The site on this Geobacteraceae glycosyltransferase posed a problem of mixed chemistry: nonpolar and aromatic side chains, mostly on helices, lay among charged residues and exposed loop backbone. A binder had to cover the greasy parts without stranding the polar ones. All structures and outcomes here are computed predictions, untested by experiment.

The target sequence: MKILITVGTTPFDKLIRFCDENLDASLAITLQISNAASYIPRRFDYFNYVNDIISSYRNSDLVITHAGAGTIFTLLEMQKRIIVVPNLDRDDSHQKDLSDVVARKKWGLVCWHIEALPDLVAHSTHFKISPYEHQRFFGGRYIESMVRDLYHG

The starting minibinder, 66 residues long: MNLVQFDMIIKRKEAESFIKKIRKALKKVEKELGIQVLEQIFNLFPTEDPDLVKLRIQIYLVEKDN

A model of the two together, with the target as the first chain:
Amino acid sequence: MKILITVGTTPFDKLIRFCDENLDASLAITLQISNAASYIPRRFDYFNYVNDIISSYRNSDLVITHAGAGTIFTLLEMQKRIIVVPNLDRDDSHQKDLSDVVARKKWGLVCWHIEALPDLVAHSTHFKISPYEHQRFFGGRYIESMVRDLYHG
Amino acid sequence: MNLVQFDMIIKRKEAESFIKKIRKALKKVEKELGIQVLEQIFNLFPTEDPDLVKLRIQIYLVEKDN
Repeated sequence: MKILITVGTTPFDKLIRFCDENLDASLAITLQISNAASYIPRRFDYFNYVNDIISSYRNSDLVITHAGAGTIFTLLEMQKRIIVVPNLDRDDSHQKDLSDVVARKKWGLVCWHIEALPDLVAHSTHFKISPYEHQRFFGGRYIESMVRDLYHG
Repeated sequence: MNLVQFDMIIKRKEAESFIKKIRKALKKVEKELGIQVLEQIFNLFPTEDPDLVKLRIQIYLVEKDN
């Protein structure tokens, strides 16, 4: 089982350090770190952020990721098994809200406490997930029009 | 995937205040459309005119359950 741990463009040294120091060395792990990361992995293979991360997603059986909407919805459309690790040290609630949706919809697992991550990885092949199905949303034209009107009116 | 994405050409001097207006207006839209906005991403790209930028707007959302 090939595991990708990816944090996108914003550093998440707490997650990367924990994974590098605590996950079983026999696991096939690759770490994608931010270009601004302070922690450099010592035990597992790693790479910096790349524009074509899709190839890395495709080659992985499990993706452990931060709660970034672009990353998560891309992975869900690819039908990847995911574990979401929200960075809850921030003031805004966006990572928590997205993680709540993933958990409620059963699209993947959520790691609310980093210390639980090794156990979630061990169970990652056994959990039942609900398929993500693309939904039509017809309010996009309304939102775009409203935004353009804010600027011009 | 519930992604609303579009680009606008705006004055660079106005970009920060306009983004704040968008964030405020989207709270009202959540109520009107029964949606939850999960992430809003704003990127500015240069144009040939130094006074103008391209604002890329990406809004990720889901419809609220009952």

The binder presented a helix and three strands to the site. Each step altered the reference, meaning the best design up to that point.

The binder bearing A25→M and E63→I was predicted to engage the target more tightly than the starting design. On the binder's helix, methionine kept alanine's contact with target M146 and reached V147 too. On the third strand, glutamate had only grazed target F137, whereas isoleucine packed against it and Q135. Both swaps plausibly buried more nonpolar surface, though their shares could not be separated, and both entered the reference.

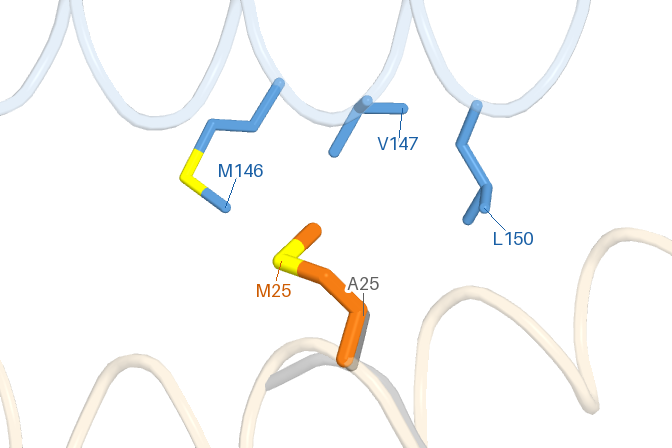
The A25→M swap beside target M146, V147 and L150, with the old side chain gray, the new one orange and target residues blue. In every panel, a dashed line is a polar contact in that particular model; the description keeps to bonds found in a majority of the models.

Checked in silico, F6→R with Q36→N looked like a downgrade. Arginine on the first strand still lay against target E144 but lost phenylalanine's contact with V147, and binder D7 lost its backbone hydrogen bond to target R148. On the second strand, asparagine gave up glutamine's faint contacts with target D97, V101 and R104. Either swap could have been responsible, and neither was kept.

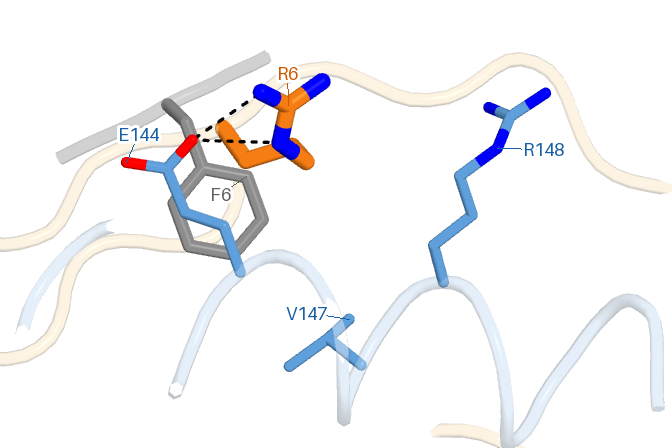
The F6→R swap with target E144, V147 and R148.

The model output for V4→Y was severely impaired binding. This first-strand valine had packed on target F137 and G140. Tyrosine hydrogen-bonded to E144 and the G140 backbone but left F137, while binder M1 and N2 lost hydrogen bonds to the target's Y132–Q135 stretch. The ring was probably too bulky for this spot and disturbed the neighboring N-terminus.

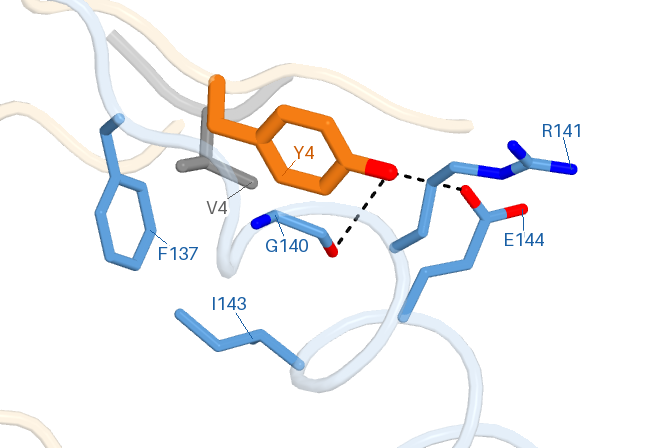
The V4→Y swap among target F137, G140, I143 and E144.

Carrying K11→E and F18→L, the binder was expected to hold the target more tightly than the reference did. Position 11, on the first strand, bonded to target Y151 through its backbone before and after. On the helix, leucine kept phenylalanine's packing on target L150 and Y151 but released V147, and binder M25 shifted from V147 to L150. The helix may have seated better, although a charge effect could not be excluded. Both swaps were carried forward.

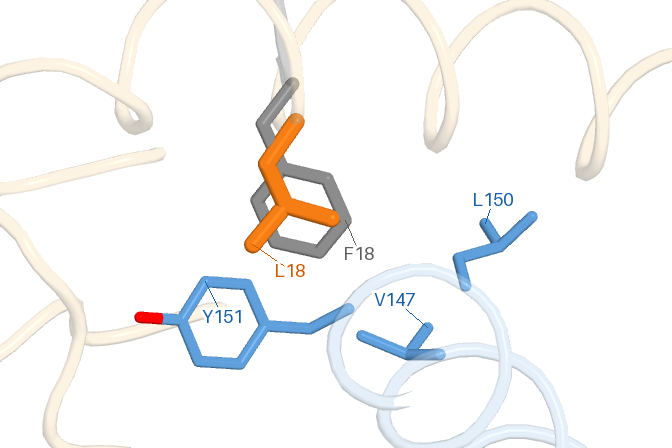
The F18→L swap beside target V147, L150 and Y151.

In silico, V29→G with I63→Y looked like a major downgrade, and the model could no longer place the binder reliably. V29 had rested on target M146, and I63 on Q135 and F137. Glycine removes a side chain and tends to destabilize a helix, while tyrosine needs more room than isoleucine, so either might have done the damage.

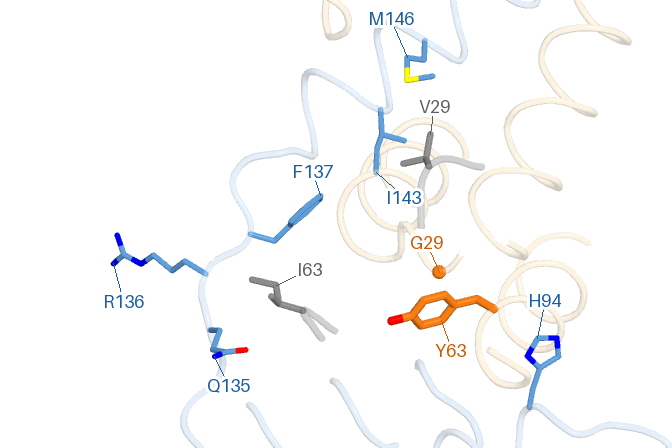
The I63→Y and V29→G variant laid onto the earlier pose, with target Q135, F137, I143 and M146.

For F6→M with L33→Q, the model returned greatly impaired binding, again with no trustworthy arrangement of the complex. F6 had covered target E144 and V147, while L33, on the helix, had nestled against F137, Y142 and I143. A polar amide in that hydrophobic cluster seemed the likelier culprit, but it was never tried alone.

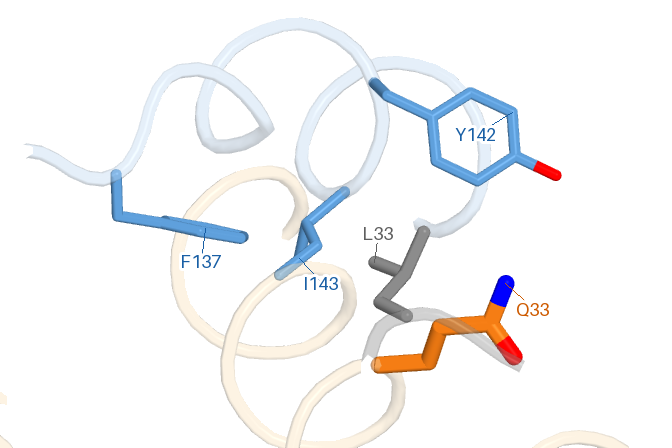
The L33→Q swap laid onto the earlier pose, beside target F137, Y142 and I143.

With N2→D, the binder was predicted to grip the target more tightly than the reference did. Asparagine, at the start of the first strand, had hydrogen-bonded to the backbone of target Q135 and F137. Aspartate kept the F137 bond, packed on Q135 and F137, and bonded to H134, while binder M1 gained backbone hydrogen bonds with Q135. A carboxylate is a strong acceptor and apparently suited this loop's donors better. This variant became the reference.

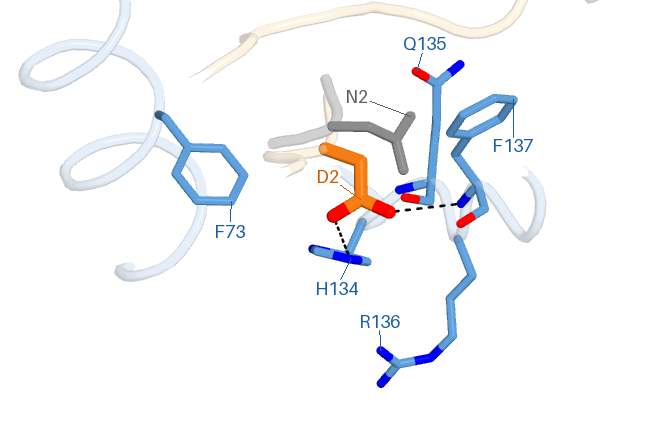
The N2→D swap against target H134, Q135, R136 and F137.

Checked computationally, D7→H with I22→T looked like a wash. Position 7 bonded to target R148 through its backbone, which histidine preserved. On the helix, threonine merely brushed target V147 and L150, where isoleucine had packed on V147, and binder E14 lost its hydrogen bond to target Y151. The contacts did not explain why those losses cost so little, and the reference stood.

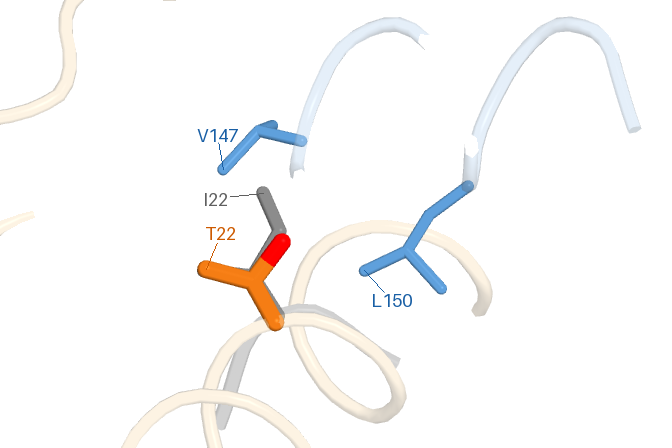
The I22→T swap near target V147 and L150.

The model's answer for I10→L was essentially unaltered binding. Both isomers packed on target Y151 from the first strand, suggesting that the ring was indifferent to where the side chain branched. The reference kept isoleucine.

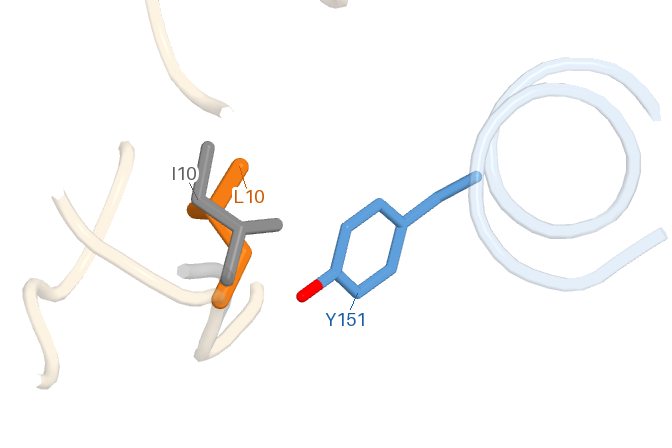
The I10→L swap against target Y151.

The binder bearing E11→D and E39→W was predicted to engage the target far less tightly than the reference. Aspartate preserved the backbone bond to target Y151. Tryptophan, on the second strand, still touched target A69 but lost glutamate's hydrogen bond to its backbone, and the bonds between binder M1 and target Q135 also went. Replacing a polar anchor with a bulky ring was the more plausible cause, though the pairing left that unproven.

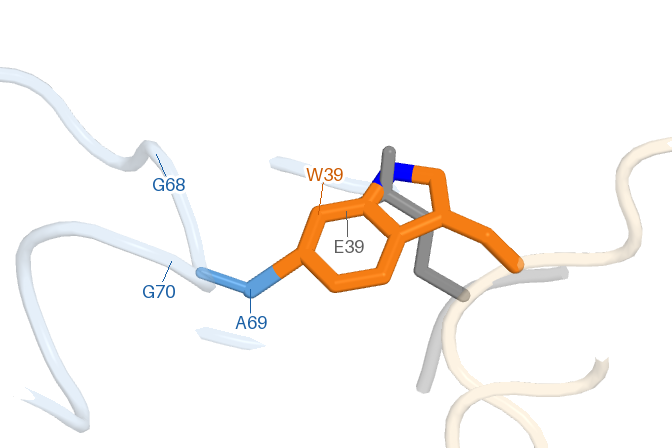
The E39→W swap beside target G68, A69 and G70.

Evaluated in silico, E14→F came out about even. From the helix, glutamate had both packed on target Y151 and hydrogen-bonded to it, whereas phenylalanine only packed. Either the bond was worth little or aromatic contact made up for it, and the swap was not adopted.

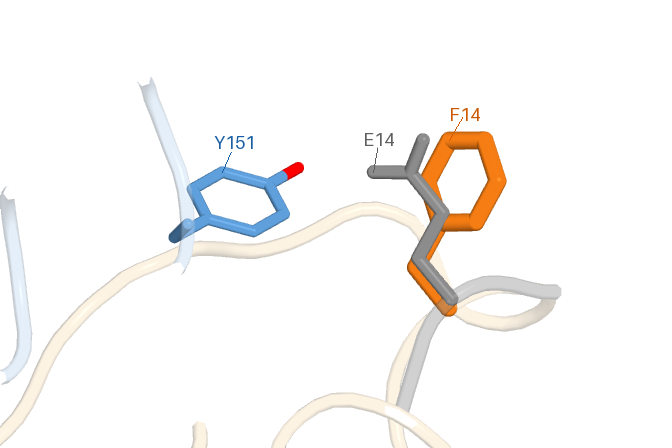
The E14→F swap next to target Y151.

Modelled binding with E32→D and L38→V was much the same as before. The shorter acid on the helix no longer reached target Y142. Valine on the second strand kept leucine's packing on target L98 and added a backbone hydrogen bond to H94. The effects may have been small or may have cancelled, and the reference was unchanged.

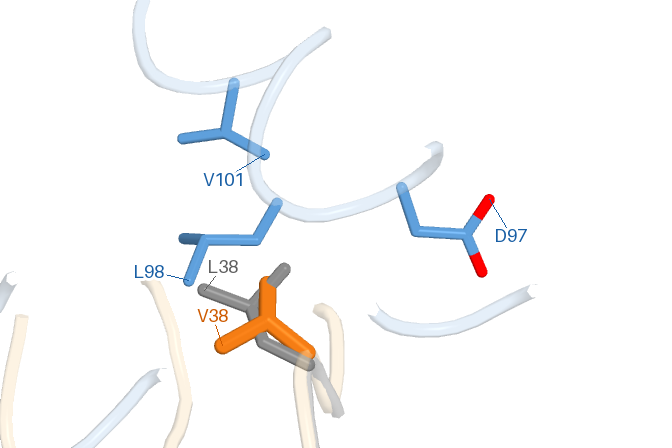
The L38→V swap with target D97, L98 and V101.

A binder carrying Y60→H was expected to hold the target much more weakly than the reference did. From the third strand, tyrosine had packed over target A69, G70 and F73, while histidine made no lasting contact. Binder M1 also lost its hold on target W107 and Q135. The smaller, more polar ring apparently could not cover this patch, and the effect spread to the N-terminus.

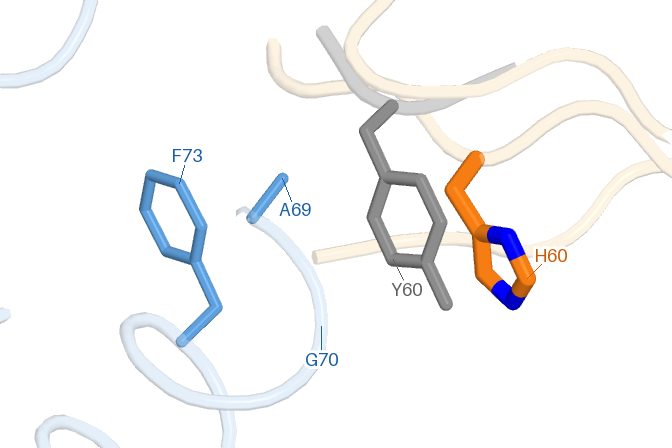
The Y60→H swap facing target A69, G70 and F73.

Checked in silico, I35→M made little difference. Methionine packed on target F137 from the second strand as isoleucine had, so a flexible nonpolar chain seemed to serve as well as a branched one. Isoleucine stayed.

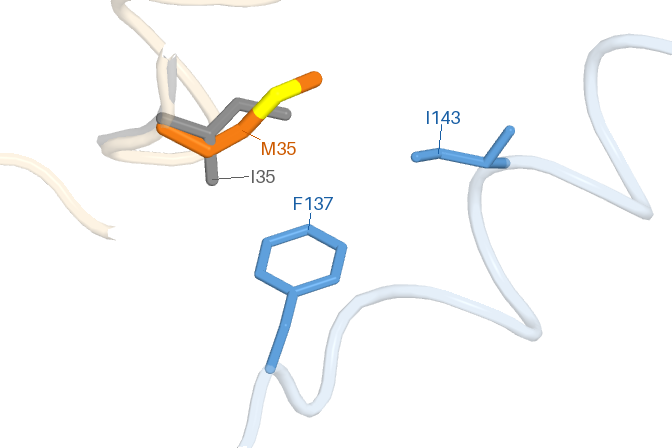
The I35→M swap near target F137 and I143.

The model output for F6→V was roughly unaltered binding, and the swap was not kept. Valine stayed against target E144 but lost V147, and the hydrogen bond from binder E14 to target Y151 lapsed. Arginine had also lost V147, so that loss alone probably did not explain the earlier setback at this position.

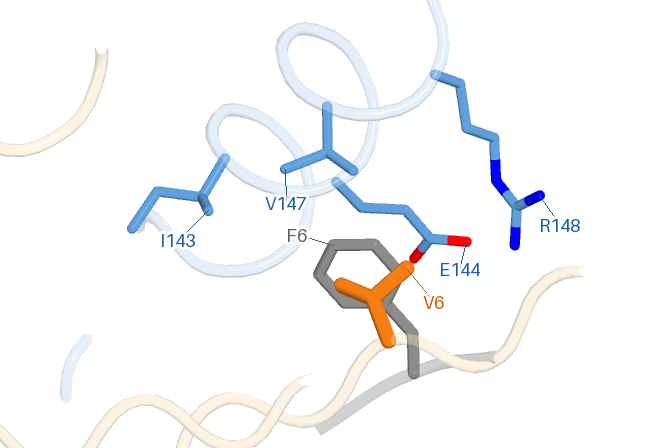
The F6→V swap among target I143, E144, V147 and R148.

With E11→K and L61→S, the binder was predicted to engage the target less tightly than the reference. Lysine retained the backbone bond to target Y151. Serine, on the third strand, gave up leucine's packing on target F137, and binder M1 lost its bonds to Q135. Uncovering F137 was a reasonable explanation, but the swap at 11 also undid half of an earlier favorable pair and may have contributed.

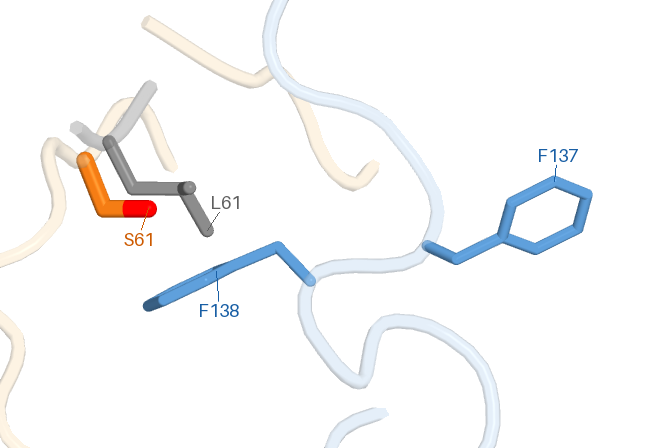
The L61→S swap beside target F137 and F138.

The best design overall was therefore the one reached with N2→D, which also carried K11→E, F18→L, A25→M and E63→I. Its predicted binding was far better than the starting design's, and its interface was modelled with confidence.

The final sequence: MDLVQFDMIIERKEAESLIKKIRKMLKKVEKELGIQVLEQIFNLFPTEDPDLVKLRIQIYLVIKDN

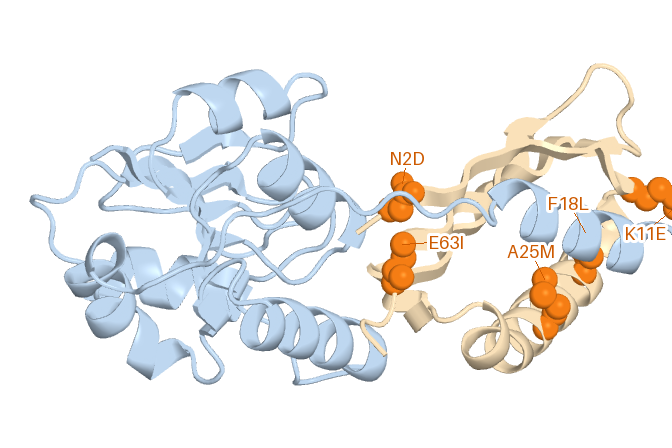
The whole final complex, with the target pale blue, the binder pale orange and side chains that differ from the start as orange spheres.

Taken together, the predictions favored aliphatic side chains around target F137, supplied by binder V4, L33, I35, L61 and I63, and a tyrosine at binder 60 over target A69, G70 and F73. They favored aspartate at binder 2, with the backbone of M1 bonded to the target's Q135 loop. Binder L18, M25 and V29 covered target M146, L150 and Y151, and binder E39 bonded to the backbone of target A69, although the support for these came from paired swaps. Binder positions 6, 10, 14 and 35 accepted the nonpolar alternatives tried singly, without gain.

The clearest things to avoid, by the same predictions, were a bulky ring at binder 4 and histidine at 60. Paired swaps also cast suspicion on glycine at 29, polar residues at 33 or 61, and large aromatics at 39 or 63. Several weaker variants disturbed the binder's N-terminal bonds from elsewhere, so the models favored close nonpolar packing that left those bonds intact.